# Editing an antibody Fv against 1205_t:CDS:1

The binder covered a patch of helix and adjoining loops on 1205_t:CDS:1, a Paraglomus brasilianum protein, of which this sequence may be only one domain. Small alanine and threonine side chains lay there among amides and charged groups. All structures and binding outcomes here were computed, not measured.

Target: MSQALQTISQETALVDNIPSLDISRTLTAIQTAITRLDTTTATMTNRIDALTTTMTNRIDALTDRIDNMDTRNLARVLNLRITAPDTTLEVISDTTGNVPQNYPETIAALRAMTRQNIDALLTFYRLQNTGTVENKRIRLAKHLGIRLS

Starting Fv: VH: DVQLQESGPSLVKPSQTLSLTCSVTGDSISRGYWSWIRKFPGNRLEYMGYVDRDGDTYYNPSLKSRISITRDTSKNQYYLDLNSVTTEDTATYYCANDNLSYWGQGTLVTVSA VL: DIVLTQSPATLSVTPGNSVSLSCRASQSVYGFVHWYQQKSHESPRLLIKYASELQSGIPSRFRGRGRGTRFRLSINSVETEDFGMYFCQQDLTEPLTFGGGTKLEIK

Folding the sequences together gives this model.
């Protein structure tokens, strides 16, 4: 009986130690897991914020391009209605909103314009720069919405 | 960065052909327009003509059929020929690029007997 | 041909003063006028494109203005290096033509 109680006591002490050791190991593992989750969550949050900023900037740039395209097309439509050679034409910007210094103010100016200035405008608008001077003038007129008679 | 240099004879006899060469460095004459301009005694400038990137030419009507502008893209040079010269063709001759932003140093050509 | 008439033919000025040079076209050239400087024994130098566009490397004391048939080149506070000939040139239509020039000289 005495040895049996001592054996039970020793086994009970081992069982007591084992639960206490298991709890400590479990708490350490939980702490490690929480730290990893916090690190992963912080990394994901930073990546999401960076992506959101990038996407917002891209959407804003697309909106600006659409507005510019709408403005340019309206100007072309208005130019199509102009028939008098001395009426001031609507200005067509490039895709980034820049305006050329040598823009033809009137149909008369476009008709008189030198080959060099026509070529500069074709380059400015990123149009093909081939053919006769008259082919180039017609190509430019089409881009600007201008009717040459 | 673009540099142009005229070369050729400084003296030409009446009725002969005035021939000049423009050597271009820092850009290819296969692009843009390449011009000849002359300055008469008394500071009068006259635009003579150009050759473009396609080899097509423009000539000032005041020179009629006397002028010829040609090029050699392999040497990066272009040329002026002015036929049947008179003393009134005495001038400083310049070559220049298409927007006239780069000019050669100029060469004085005297037409006299 | 489009005739460009420059005035005055000669302009005498004391360094530090400002001047204005005139160029008149025989018909409208809109904004297709350009300005050149030529000093003694040098080639012409492009100063102003399209009436008012200052070229790279040109001092900000140079200013161009005008449209149609009347153009001006202004030089604020003339420096000794500015003396020489000034030409206007049109390239609206061929043939390209130059003005007769204005000589800017020390008073």
């Amino acid at each position: 009986m005495s040895q049996a109680l001592q054996t039970i006591s020793q086994e009970t002490a081992l069982v007591d130690n084992i639960p206490s050791l298991d709890i400590s190991r479990t708490l350490t593992a939980i702490q490690t897991a929480i730290t990893r989750l916090d690190t992963t969550t912080a990394t994901m949050t930073n990546r999401i914020d960076a992506l959101t900023t990038t996407m917002t900037n891209r959407i804003d740039a697309l909106t600006d391009r659409i507005d510019n395209m709408d403005t340019r097309n309206l100007a072309r439509v208005l130019n199509l209605r102009i028939t008098a050679p001395d009426t001031t034409l609507e200005v067509i910007s490039d895709t980034t909103g820049n305006v050329p210094q040598n823009y033809p103010e009137t149909i008369a100016a476009l008709r008189a314009m030198t080959r060099q200035n026509i070529d500069a405008l074709l380059t400015f608008y990123r149009l093909q720069n081939t053919g006769t001077v008259e082919n180039k003038r017609i190509r430019l007129a089409k881009h600007l919405g201008i009717r040459l008679s | 960065d673009v540099q142009l240099q005229e070369s050729g004879p400084s003296l030409v006899k009446p009725s002969q052909t005035l021939s000049l060469t423009c050597s271009v460095t820092g850009d290819s004459i296969s692009r843009g327009y390449w011009s000849w301009i002359r300055k008469f005694p008394g500071n009068r400038l006259e635009y003579m003509g150009y050759v473009d990137r396609d080899g097509d030419t423009y000539y000032n009507p005041s020179l009629k059929s006397r002028i010829s502008i040609t090029r050699d893209t392999s040497k990066n040079q272009y040329y002026l020929d002015l036929n049947s010269v008179t003393t009134e063709d005495t001038a400083t001759y310049y070559c220049a690029n298409d927007n006239l932003s780069y000019w050669g140093q100029g060469t004085l050509v005297t037409v006299s007997a | 041909d489009i005739v460009l008439t420059q005035s005055p033919a000669t302009l005498s000025v004391t360094p530090g003063n400002s001047v204005s040079l005139s160029c008149r076209a025989s018909q409208s050239v809109y904004g297709f006028v350009h300005w050149y400087q030529q000093k003694s024994h040098e080639s012409p130098r492009l100063l102003i494109k399209y009436a008012s566009e200052l070229q790279s490397g040109i001092p900000s004391r140079f200013r161009g203005r005008g449209r149609g048939t009347r153009f001006r080149l202004s030089i604020n506070s003339v420096e000794t290096e500015d003396f020489g000939m000034y030409f206007c040139q049109q390239d609206l239509t061929e043939p390209l033509t130059f003005g007769g020039g204005t000589k800017l000289e020390i008073k």

Numbering runs sequentially along each chain, not by an antibody scheme. At the start, the heavy chain faced target R115, Q116, D119 and N129, while the light chain covered target residues from Q101 to N117. A script chose the edits, applying each set to the best design so far, the incumbent.

## Trial 1: light-chain E53T

Under light-chain E53T, predicted affinity went up. In CDR-L2, the glutamate had only grazed target Q101, whereas threonine hydrogen-bonded to it and packed against it. A short hydroxyl side chain probably fitted that amide better. Light-chain Y30 also gained packing on target T106, while light-chain R67 lost packing on target E105. The edit was kept.

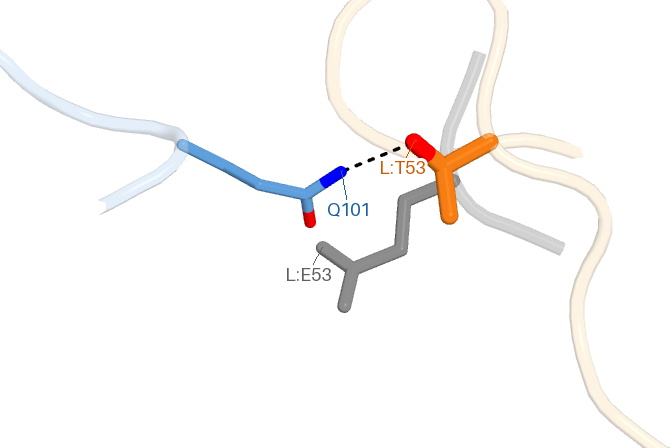
Light-chain E53T beside target Q101, with the old side chain gray, the new one orange and the target blue. In every panel, a dashed line is a polar contact in that particular model; the description keeps to bonds found in a majority of the models.

## Trial 2: light-chain T93D

Against the incumbent, light-chain T93D was predicted to bind more weakly. This CDR-L3 threonine had hydrogen-bonded to the backbone of target A112; aspartate kept only the packing on that residue. A carboxylate cannot donate a hydrogen bond as a hydroxyl does, which may explain the loss. The threonine stayed.

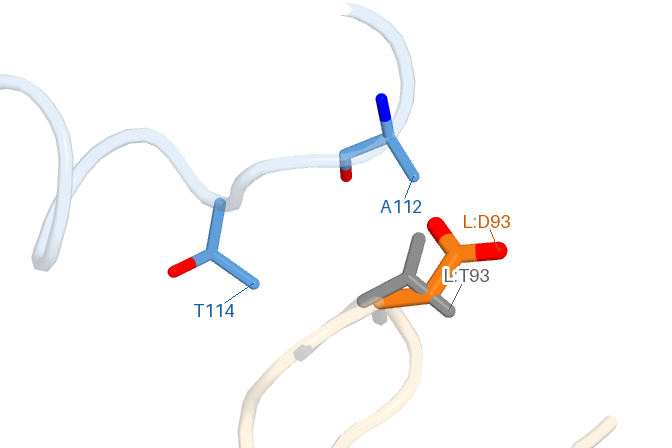
Light-chain T93D with target A112 and T114.

## Trial 3: heavy-chain I29V

Heavy-chain I29V left predicted affinity about unchanged. Neither side chain at this CDR-H1 position made steady contact with the target, so trimming a methyl group apparently mattered little. The edit was dropped.

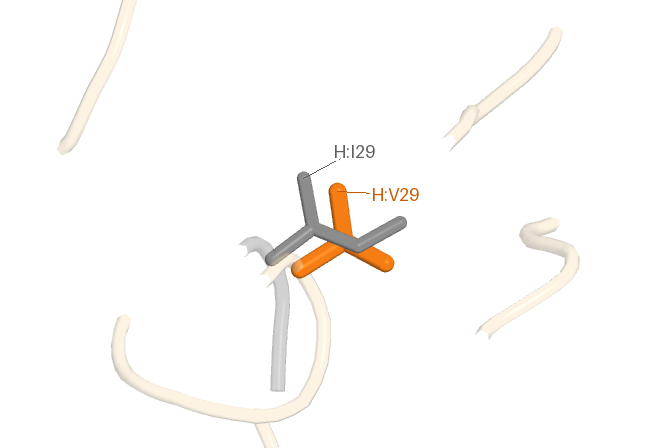
Heavy-chain I29V, with no target residue near enough to draw.

## Trial 4: light-chain E94D

With light-chain E94D, modelled affinity held steady. Both acids packed against target T114 from CDR-L3, so shortening the side chain preserved contact and charge alike. The incumbent stood.

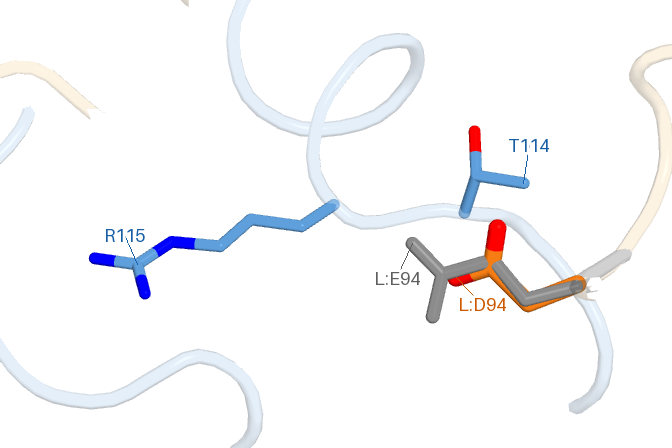
Light-chain E94D with target T114 and R115.

## Trial 5: heavy-chain R53H and D98T, light-chain E94D

Heavy-chain R53H and D98T with light-chain E94D were predicted to be roughly equivalent to the incumbent. In CDR-H2, R53 had formed a salt bridge with target D119 and a hydrogen bond with target N129, but sat near the like charge of target K136. Histidine only brushed D119, so lost bonds and relieved repulsion may have cancelled. In CDR-H3, T98 lost the aspartate's faint contact with target Q116, while light-chain D94 still packed on target T114. None was kept.

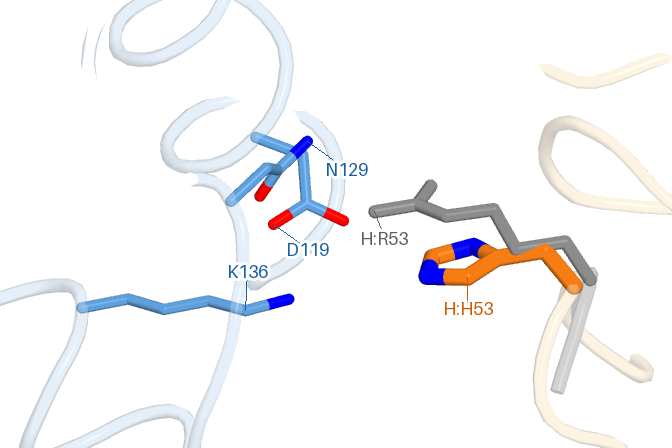
Heavy-chain R53H with target D119, N129 and K136.

## Trial 6: heavy-chain Y33N and D56W, light-chain T93H

Together, heavy-chain Y33N and D56W and light-chain T93H lowered predicted affinity sharply. No reliable pose emerged, so only the old contacts could be read. Y33 had lain against target R115, Q116 and D119, hydrogen-bonding to the last; D56 had grazed R115; and T93 had bonded to the target A112 backbone. Losing the broad aromatic ring was a plausible cause, but no edit was isolated. All were discarded.

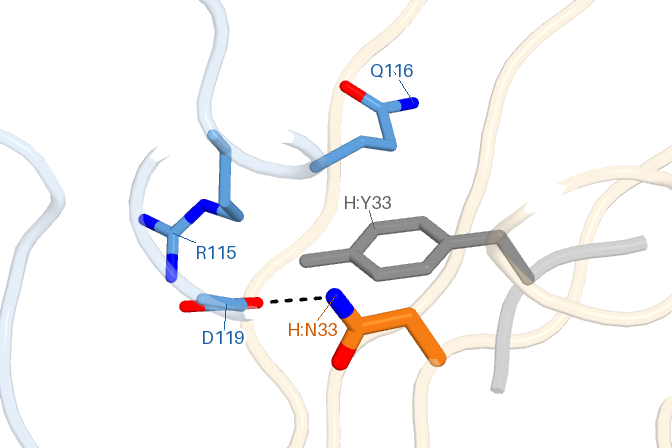
Heavy-chain Y33N with target R115, Q116 and D119.

## Trial 7: heavy-chain D52I

Under heavy-chain D52I, computed affinity stayed about level. The CDR-H2 aspartate's salt bridge to target R115 gave way to a glancing contact, and heavy-chain R53 lost its salt bridge to target D119 and hydrogen bond to N129. Light-chain R67 regained packing on target E105. The contacts did not explain why these losses cost so little. The aspartate remained.

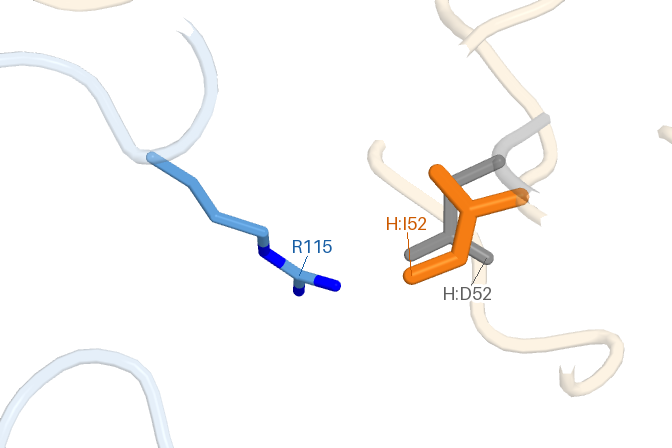
Heavy-chain D52I with target R115.

## Trial 8: light-chain L92Y

Light-chain L92Y came out weaker than the incumbent in the prediction. The CDR-L3 leucine had packed on target A109 and made a backbone-to-backbone hydrogen bond with T114. Tyrosine kept both and reached target A112, and light-chain D91 gained a hydrogen bond to target N117. However, light-chain T93 lost its packing on A112, suggesting that the ring crowded its neighbour. Leucine was retained.

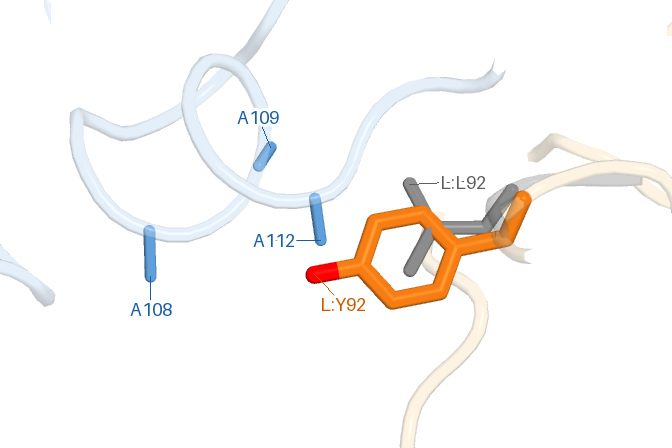
Light-chain L92Y with target A108, A109 and A112.

## Trial 9: heavy-chain D98T, light-chain V33L and D91S

Heavy-chain D98T with light-chain V33L and D91S raised predicted affinity. Their own contacts hardly changed: heavy-chain position 98 still skimmed target Q116, light-chain position 33 made no steady target contact, and light-chain position 91 kept its backbone hydrogen bond to target N117. Light-chain L92 gained packing on target A112. Shedding negative charge or settling the loops may have helped, but no single edit could be credited. All three were carried forward.

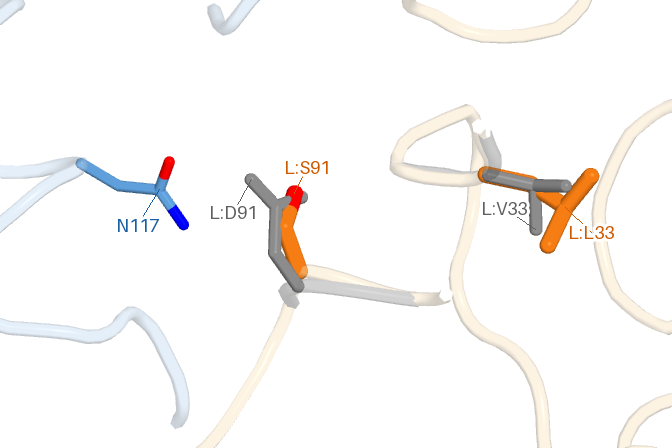
Light-chain D91S and V33L with target N117.

## Trial 10: light-chain E94H

Under light-chain E94H, predicted affinity fell steeply. Histidine kept the packing on target T114 and even added a hydrogen bond to Q116, so the contacts did not account for the fall. Negative charge near target R115 may have mattered, although no salt bridge from this position was seen. The edit was rejected.

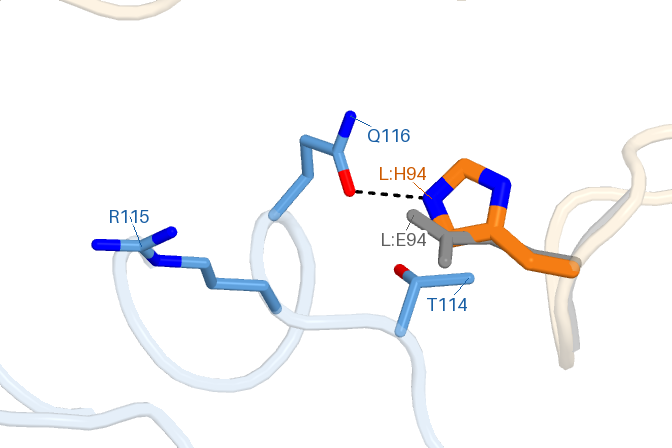
Light-chain E94H with target T114, R115 and Q116.

## Trial 11: light-chain Y50N

Next to the incumbent, light-chain Y50N was expected to bind more weakly. The CDR-L2 tyrosine had rested on target Q101 and N102, while asparagine scarcely reached Q101. Heavy-chain T98 gained packing and a backbone hydrogen bond with target Q116, apparently too little to replace the ring's coverage of those amides. Tyrosine stayed.

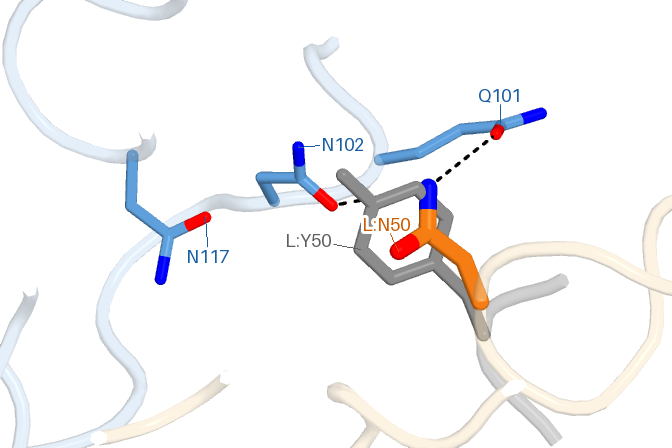
Light-chain Y50N with target Q101, N102 and N117.

## Trial 12: light-chain L92S

Light-chain L92S greatly lowered predicted affinity. The model could not place this variant with confidence. Leucine had covered target A109 and A112 while its backbone bonded to T114. Since tyrosine had also fared worse, the site seemed to suit a medium-sized nonpolar side chain against those alanines. The edit was discarded.

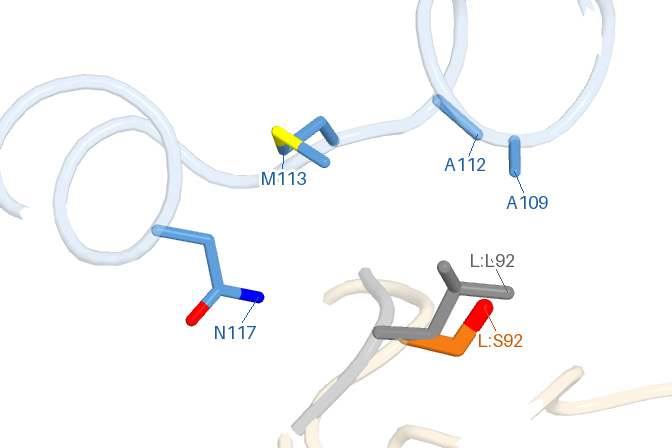
Light-chain L92S with target A109, A112, M113 and N117.

## Trial 13: heavy-chain Y50F and D52G, light-chain F32M

With heavy-chain Y50F and D52G and light-chain F32M, modelled affinity dropped a long way. No dependable pose remained. Y50 had hydrogen-bonded to target R115 and packed on R115 and Q116, D52 had salt-bridged R115, and F32 had packed on target N102, M113 and N117. The edits removed a hydroxyl, a charge and a ring at once, so the cause could not be assigned. None was adopted.

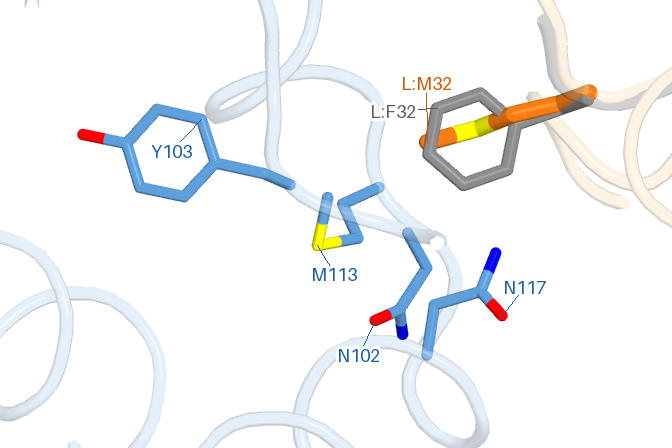
Light-chain F32M with target N102, Y103, M113 and N117.

## Trial 14: light-chain E94D

Light-chain E94D was predicted to bind more strongly than the incumbent. Aspartate packed on target T114 just as glutamate had, so the contacts offered no explanation. The same edit had been neutral in trial 4, and its benefit may have depended on the trial 9 edits. It was carried forward.

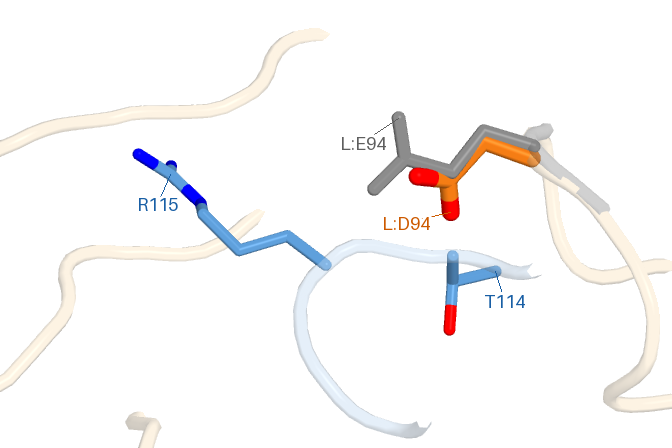
Light-chain E94D with target T114 and R115.

## Trial 15: light-chain D94P

Light-chain D94P cut predicted affinity severely. Aspartate had packed on target T114, but the proline variant gave no trustworthy pose. Like histidine, proline removed the negative charge, and its ring may also have distorted CDR-L3. Aspartate stayed.

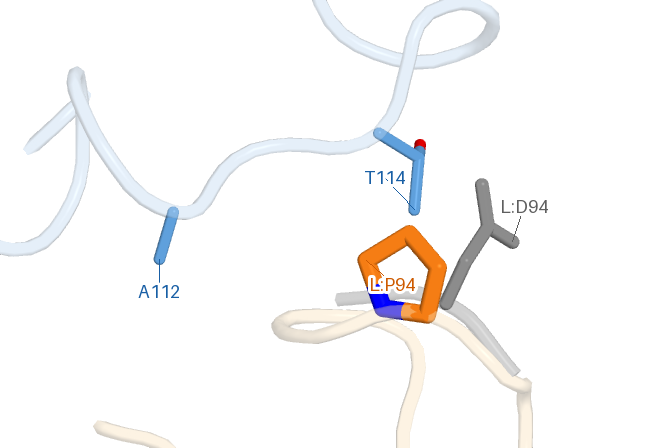
Light-chain D94P, laid onto the earlier design's pose, with target A112 and T114.

## Trial 16: heavy-chain R53Y

Under heavy-chain R53Y, predicted affinity held about steady. Arginine's salt bridge to target D119 and hydrogen bonds to N129 disappeared, as did its like-charge approach to K136. Tyrosine packed on D119 and hydrogen-bonded to target R115, D119 and K136, while heavy-chain Y50 lost its bond to R115. The exchange appeared to balance, and the edit was not kept.

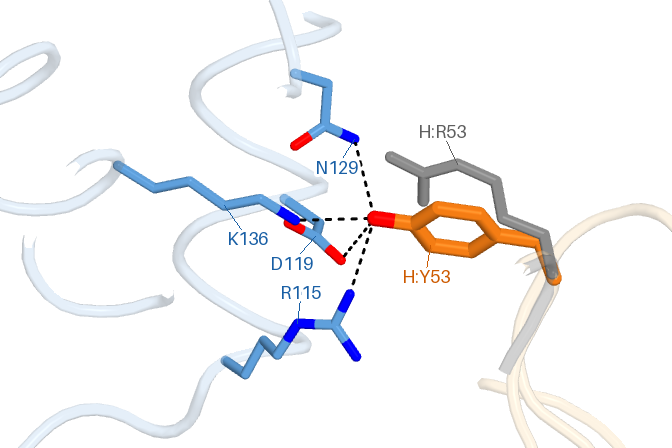
Heavy-chain R53Y with target R115, D119, N129 and K136.

## The final design

The best design came from trial 14 and carried heavy-chain D98T with light-chain V33L, E53T, D91S and E94D. It was predicted to bind far better than the start, with moderate confidence in the modelled interface.

Final Fv: VH: DVQLQESGPSLVKPSQTLSLTCSVTGDSISRGYWSWIRKFPGNRLEYMGYVDRDGDTYYNPSLKSRISITRDTSKNQYYLDLNSVTTEDTATYYCANTNLSYWGQGTLVTVSA VL: DIVLTQSPATLSVTPGNSVSLSCRASQSVYGFLHWYQQKSHESPRLLIKYASTLQSGIPSRFRGRGRGTRFRLSINSVETEDFGMYFCQQSLTDPLTFGGGTKLEIK

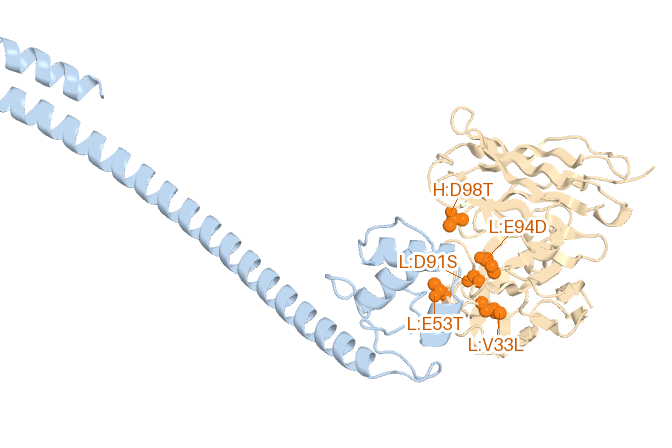
The final complex, with the target pale blue, the binder pale orange and side chains that differ from the start as orange spheres.

## What the target wanted

On the light chain, the predictions favored a medium-sized nonpolar residue at 92 against target A109 and A112, a hydrogen-bond donor at 93 for the A112 backbone, and an acid at 94 beside T114. Target Q101 and N102 suited an aromatic ring at light-chain 50, with a small hydroxyl side chain at 53 meeting Q101.

Heavy-chain Y33 and Y50 covered target R115 and Q116, and light-chain F32 covered M113. These rings looked worth keeping, though they were only changed alongside other edits. Heavy-chain 52 and 53 tolerated replacement despite their salt bridges.

The predictions argued against shrinking light-chain Y50, placing serine or tyrosine at light-chain 92, aspartate at 93, or histidine or proline at 94.